# Fitting a nanobody to a KilA-N domain protein

A histidine on a helix sits in the middle of the site considered here, on a KilA-N domain-containing protein from Enterobacterales. The binder is a nanobody. Every structure and outcome below is a computed prediction, with no binding measurements behind it.

Target sequence: MSTALIILNGVKISTDKQGRYRLNDLHKASGGEAKHQPSLWSTNQQTQALVDLLKKETLGNPIVSIEGRKGGTYACKELVYAYAMWISPEFHLHVIRTFDAVIMSEYKAKQD

Starting nanobody: EVQLVESGGGLVQAGGSLRLSCVASGIDLRLSVLAWYRQPPGNERDWVATIVRGSPFYADSVKGRFTVSRDNAKNTLYLQMNSLEPEDTATYYCWDQLDDIWGQGTLVTVSS

Computed backbone of the complex, before any changes:
């Protein structure tokens, strides 16, 4: 099971076994401001509408909240991008470019 | 083998400028996620700037004063530091995120 290493602004972005990304790590990477807490974003109406659309495309849940030491909000790539844009356009671009670079690196390694 | 070698550090008066270089071998800079970090004396290593797919990203503390760039022909990453302040005093490190390889660092001292 290959899990790509994503590091943003010095913060490792944890994944769960389904490949969803821990938004709390992205929050830390963005500066950790209270107004950008994942719970504030995840409960807004527009975010919930996007979650509902993603659920129609798959049978799995695109976002989950987990309690405990490694707890937090884990989200699929599409929701990661939406969360990043909610924080700022600059952070959004950074996230997109970093994810693309990592994915392309993994693709090239498998081609060889 | 991936290797990163920083250079260009030194003593500079407040308000001055320095350009740091990070010469890379064993990687293609166009496909990499490269970053500058700094470690002030007695402190943690702090993120300074990242370049990915030609797009630069900066910590708030250096925006407008520092510029990251690269020269693909020389396989070299640059950090242009302007309007330096004593708080910029640190050992500066170059980092290749995809391979998790650090350079050995170059010391920058900014005197008042």

Residues are numbered sequentially along each chain, without an antibody numbering scheme. The histidine is the target's H94, part of a helical surface running from E90 to S105, beside a loop carrying I7 and N9.

At the start, the binder's CDR2 covers target L93, H94 and R97, while CDR3 meets I7, V102 and S105. Binder R53 and K63 form salt bridges with target D100 and E90, respectively. Each variant is compared with the reference, the best design so far, and all mutations are in the binder.

## L31I+V33I+L34V+F57I

What comes of L31I+V33I+L34V+F57I, a set of hydrophobic swaps in CDR1 and CDR2?

The variant ranks about level with the starting design, which remains the reference. I33 packs against target T98 and A101, whereas I31 only brushes A101 and position 34 stays off the target. Position 57 keeps target H94 but trades L93 for N9, and the binder's K63 loses its salt bridge. Gains and losses may cancel.

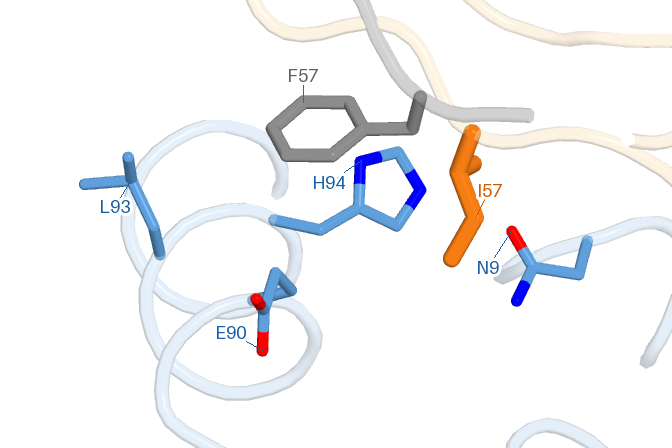
F57I near target N9, E90, L93 and H94, with the old side chain gray, the new one orange and target residues blue. Throughout, dashed lines are the polar contacts of just the one model drawn; the text counts only contacts that most of the models share.

## L29V

Does L29V, shortening a CDR1 side chain, matter?

The ranking hardly moves. Neither leucine nor valine has a lasting contact with the target, and L29 stays.

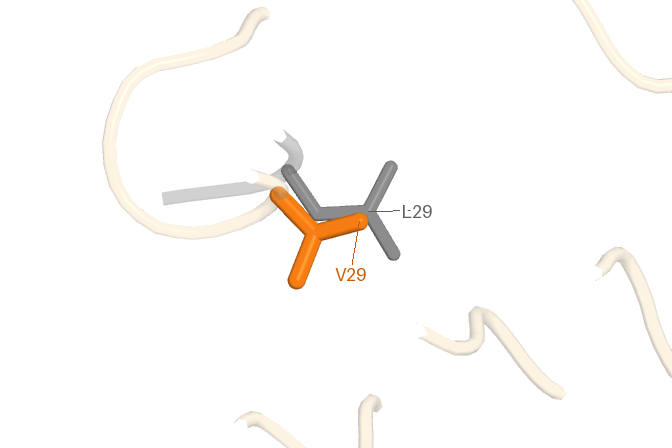
L29V, with no target residue close enough to show.

## Y58K

How does Y58K, replacing a CDR2 ring with a positive charge, fare?

It ranks much like the reference and is set aside. Although next to a contact residue, position 58 engages the target with neither side chain.

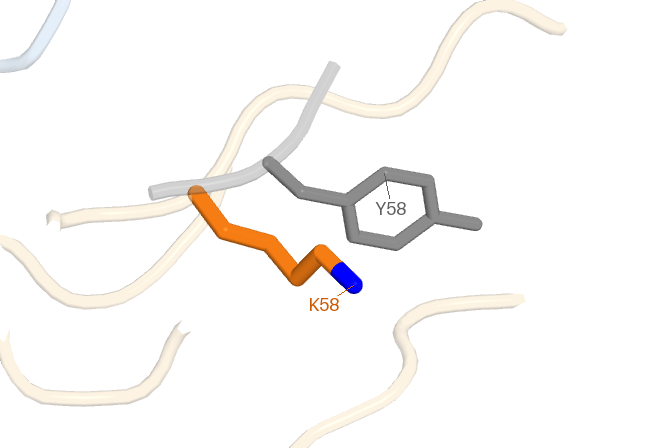
Y58K, with no target residue nearby.

## L31R

What does L31R do in CDR1?

It leaves the rank about the same, so L31 remains. The leucine grazes target A101 and K108, while arginine puts a positive charge near that lysine. Any repulsion seems cheap, perhaps because long side chains at the rim can turn toward water.

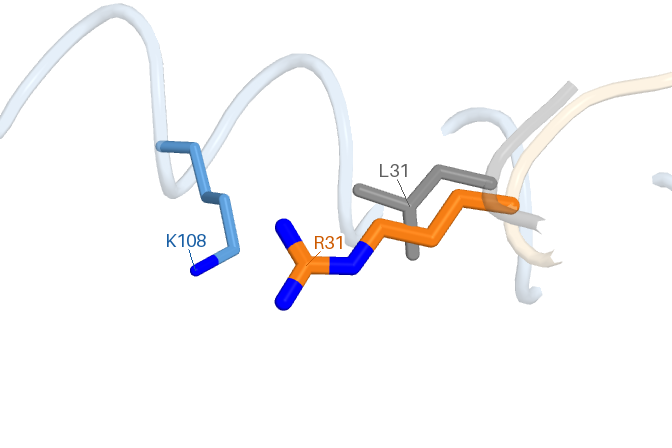
L31R beside target K108.

## V33I

What happens with V33I alone?

This variant ranks higher and becomes the reference. Valine only just reaches target A101, but isoleucine, one carbon larger, packs against both T98 and A101. It probably fills a gap above these small helix residues. The earlier combination also contained V33I, so its other mutations apparently masked the benefit.

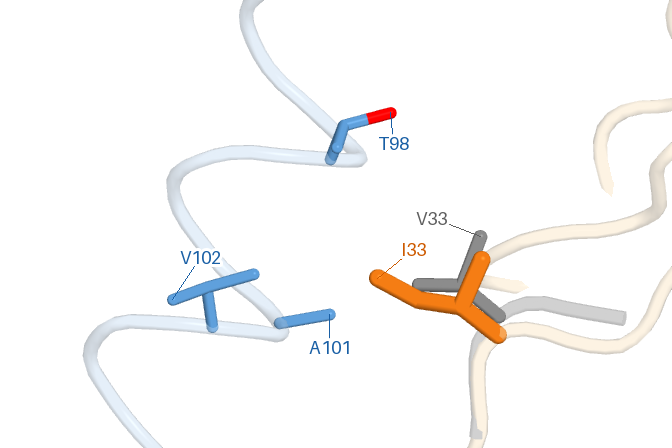
V33I with target T98, A101 and V102.

## F57M

How does F57M, exchanging a CDR2 ring for a flexible chain, compare?

It ranks far higher and is carried forward alongside V33I. In the V33I reference, phenylalanine lies against target E90 and H94. Methionine keeps both and adds N9. The binder's T50 and V52 now also pack on H94, and S55 gains a backbone hydrogen bond with it, although the K63 salt bridge disappears. A slim, unbranched side chain plausibly lets CDR2 settle around the histidine.

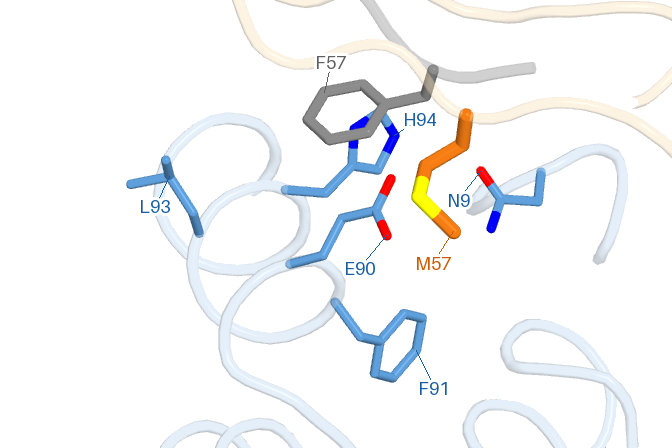
F57M among target N9, E90, F91, L93 and H94.

## T50H+S55N+P56S+L98G

What follows from T50H+S55N+P56S+L98G, spanning CDR2 and CDR3?

The variant ranks far lower and is dropped. No reliable binding arrangement is predicted, so its contacts are unknown. In the reference, T50 and S55 touch target H94, P56 skims E90 and H94, and L98 covers A101, V102 and S105. Crowding the histidine or removing the leucine side chain could each hurt, but no single mutation can be blamed.

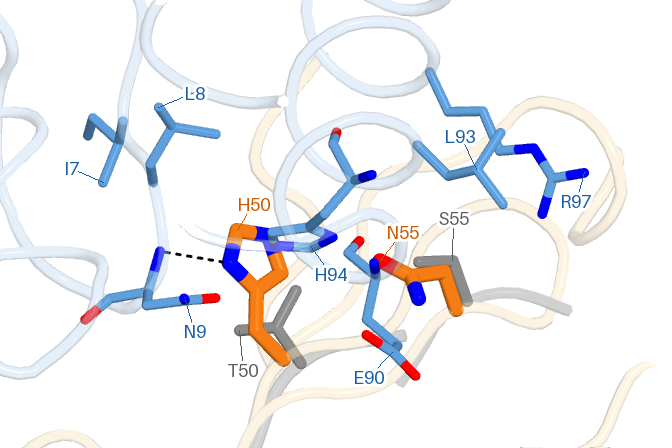
S55N and T50H near target I7, L8, N9, E90, L93, H94 and R97.

## S55R

What is the effect of S55R, which puts a long, charged residue in CDR2?

It ranks far lower, and serine stays. Arginine spreads across target E90, L93 and H94, and binder R53 gains a backbone hydrogen bond with target R97. However, position 55 loses its hydrogen bond with H94, and binder T50 and V52 come off that residue. The larger side chain probably props the loop away from the histidine.

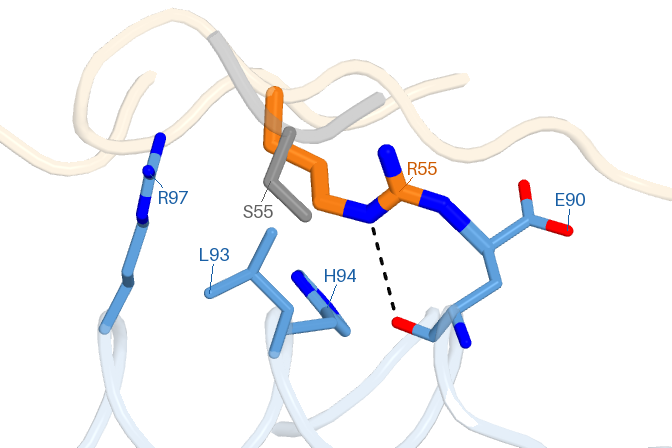
S55R against target E90, L93, H94 and R97.

## G54E

Does G54E, adding a negative charge to CDR2, make a difference?

The rank is essentially unchanged, and the reference holds. Like glycine, the glutamate makes only glancing contact with target R97, despite their opposite charges. Binder R53 loses its salt bridge to target D100 at no evident cost.

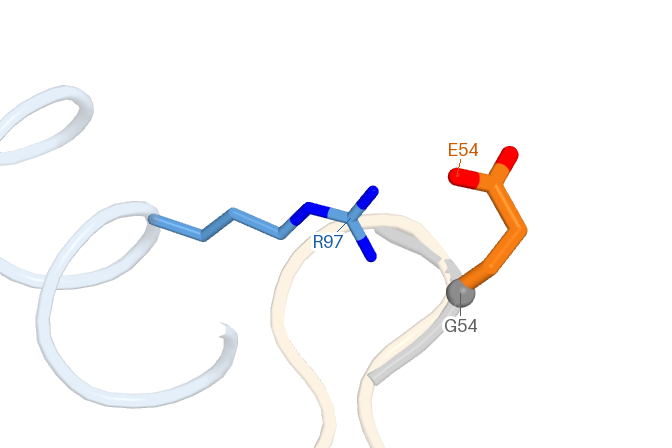
G54E near target R97.

## L29V+G54E+P56I+L98I

Where does L29V+G54E+P56I+L98I land?

It ranks roughly even with the reference and is not kept. Here E54 does form a salt bridge with target R97, and I98 covers A101, V102 and S105 as leucine does. V29 remains off the target, and I56 brushes E90. Target H94 loses the packing of binder V52 and the backbone hydrogen bond with S55, which may offset the new charge pair.

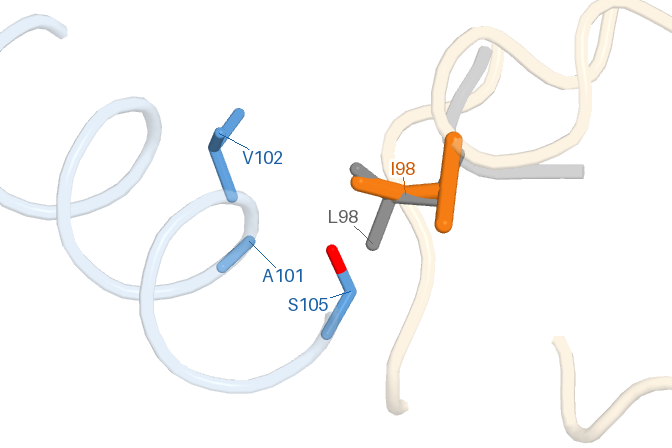
L98I against target A101, V102 and S105.

## R30E

What does the CDR1 charge reversal R30E bring?

The variant ranks about the same, so R30 stays. Neither residue holds a contact with the target. A backbone hydrogen bond appears between binder R53 and target R97, without visible benefit.

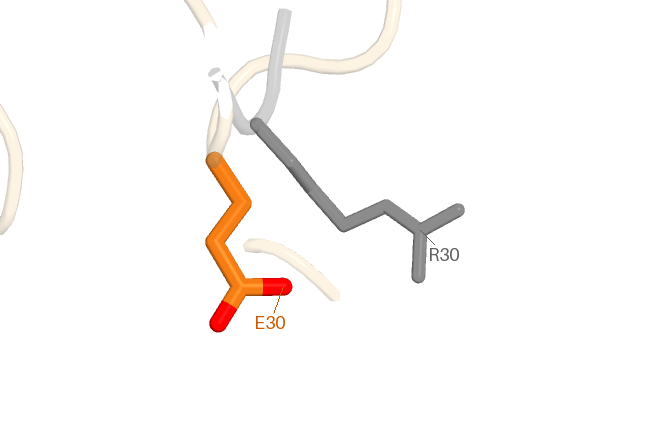
R30E, with no target residue in range.

## S32G

How does S32G, removing a small CDR1 side chain, turn out?

It neither rises nor falls appreciably, and the reference stands. Position 32 has no stable target contact either way. Elsewhere, binder R53 gains the backbone hydrogen bond with target R97, while S55 stops packing on H94.

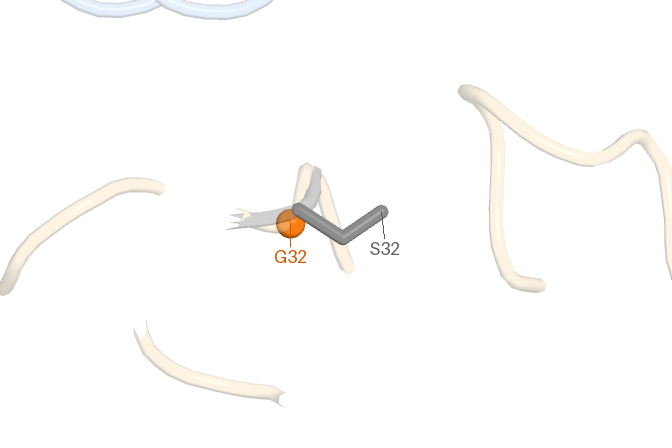
S32G, with no target residue near enough to draw.

## M57Y

What happens when M57Y introduces a ring bearing a hydroxyl?

The design ranks lower, so methionine is retained. Tyrosine touches target H94 and hydrogen-bonds to R97, but gives up N9 and E90. Binder S55 now packs on R97, and the contacts that T50, V52 and the S55 backbone gained with H94 through F57M vanish. With phenylalanine also ranking below methionine, a rigid ring seems to fit poorly here.

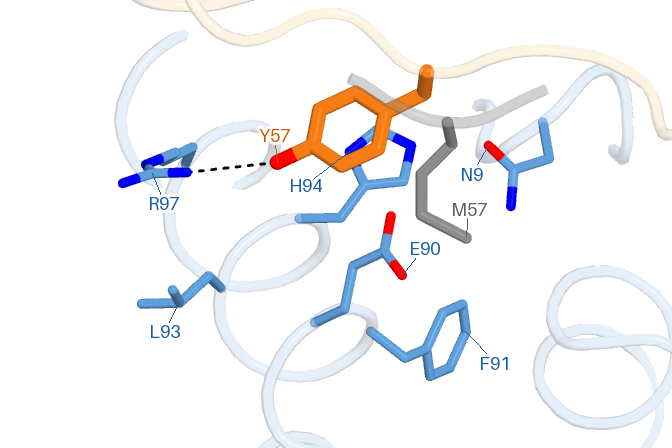
M57Y among target N9, E90, F91, L93, H94 and R97.

## S55Y

How does an aromatic residue fare in S55Y?

This variant ranks lower and is discarded. Tyrosine rests on target R97 instead of H94. Binder T50 and V52 lose H94 too, and R53 no longer packs on R97. Arginine and tyrosine differ chemically yet disrupt the same contacts, suggesting that size is the problem at position 55.

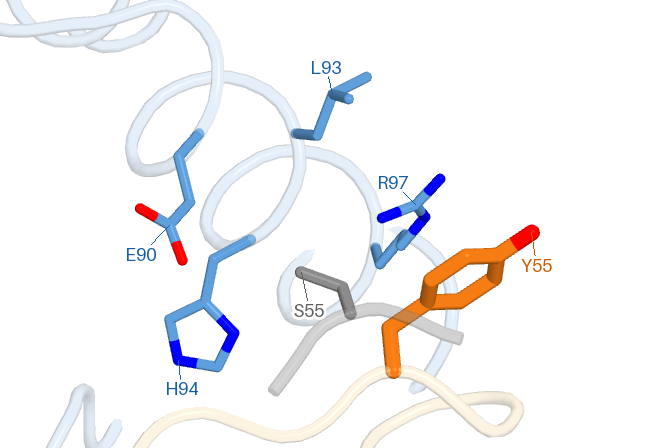
S55Y near target E90, L93, H94 and R97.

## P56R

What about P56R, replacing the CDR2 proline?

Its rank is close to that of the reference, which stays. Proline lightly touches target E90 and H94, while arginine only grazes E90. The backbone hydrogen bond between binder S55 and H94 is lost, so that bond appears dispensable.

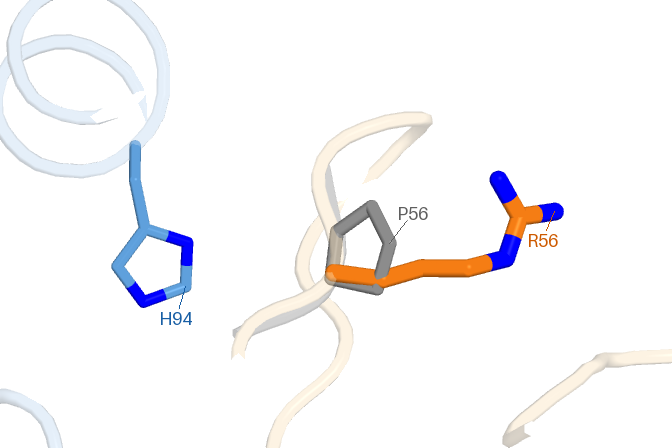
P56R beside target H94.

## S32G+G54E+P56I+W95L

What results from S32G+G54E+P56I+W95L, which alters all three CDRs?

The combination ranks higher and becomes the reference. G32 stays off the target, E54 skims R97, and I56 skims E90 and H94. Leucine at 95 gives up tryptophan's packing on target I7. Binder M57 gains hydrophobic contact with target F91, while the S55 backbone hydrogen bond goes.

The contacts do not clearly explain the improvement. S32G and G54E are each neutral alone, and P56I and W95L are never tested singly, so the credit belongs to the set.

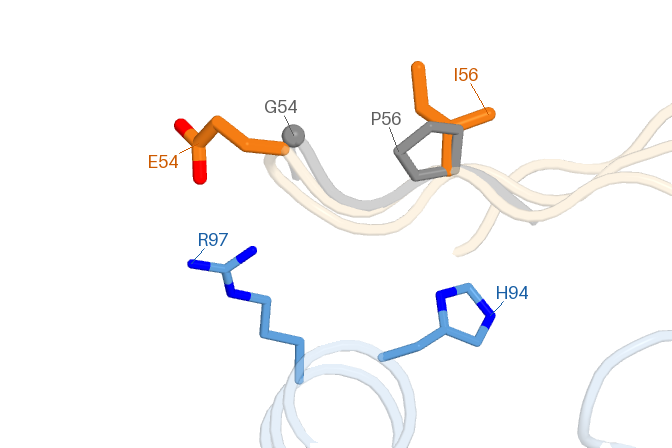
P56I and G54E near target H94 and R97.

## I33L+V52I+R53E+M57L

How does I33L+V52I+R53E+M57L, combining hydrophobic swaps with a charge reversal, perform?

It ranks far lower and is not adopted, and the prediction gives no dependable placement on the target. All the replaced residues make contacts in the reference: I33 with target T98 and A101, V52 with H94 and R97, R53 with R97, and M57 with N9, F91 and H94. R53E might be expected to relieve repulsion from R97, but its effect cannot be separated from the changes in shape.

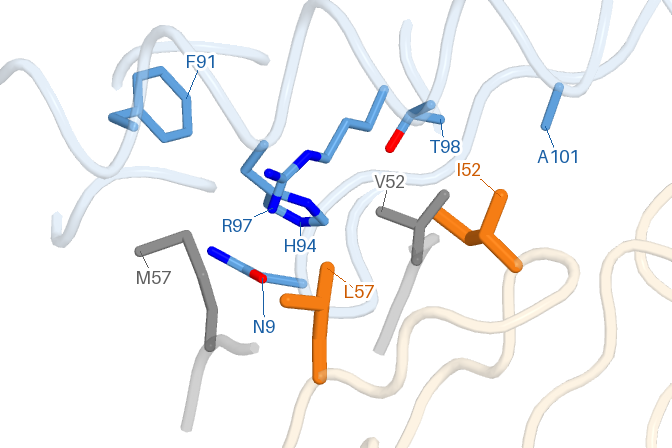
V52I and M57L near target N9, F91, H94, R97, T98 and A101.

## What this target wants from a binder

The best design carries S32G+V33I+G54E+P56I+F57M+W95L. It ranks far higher than the start, and its interface is predicted with confidence.

Final nanobody: EVQLVESGGGLVQAGGSLRLSCVASGIDLRLGILAWYRQPPGNERDWVATIVRESIMYADSVKGRFTVSRDNAKNTLYLQMNSLEPEDTATYYCLDQLDDIWGQGTLVTVSS

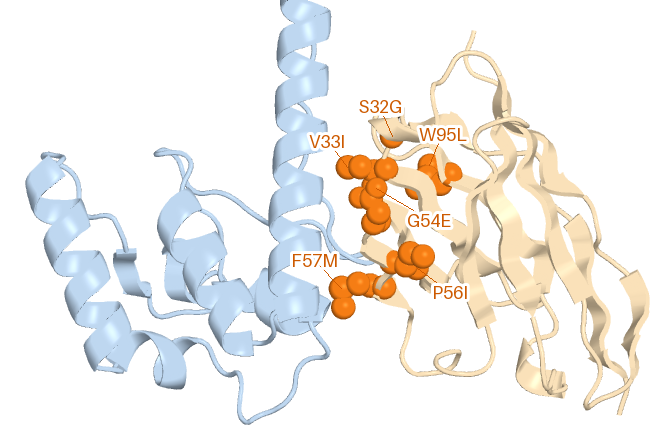
The final complex, with the target pale blue, the binder pale orange and side chains that differ from the start as orange spheres.

The predictions favor a close fit around target H94, supplied by binder T50, V52, S55 and M57. Position 55 appears to need a small residue, with serine able to hydrogen-bond to the histidine. Position 57 does best with flexible methionine, which also reaches target N9 and F91.

Further along the helix, binder I33 fills the space over T98 and A101, and aliphatic L98 covers A101, V102 and S105. Binder R53 packs on target R97 despite their like charges. On the target's loop, the binder's aromatic W47 rests on N9 and G10, and its polar Q97 hydrogen-bonds to the I7 backbone, though neither is varied here.

The predictions disfavor bulk at binder position 55, aromatic rings at 57 and replacing several central contact residues at once. Single mutations at the rim or away from the target change little, and salt bridges appear to matter less than snug packing around the histidine.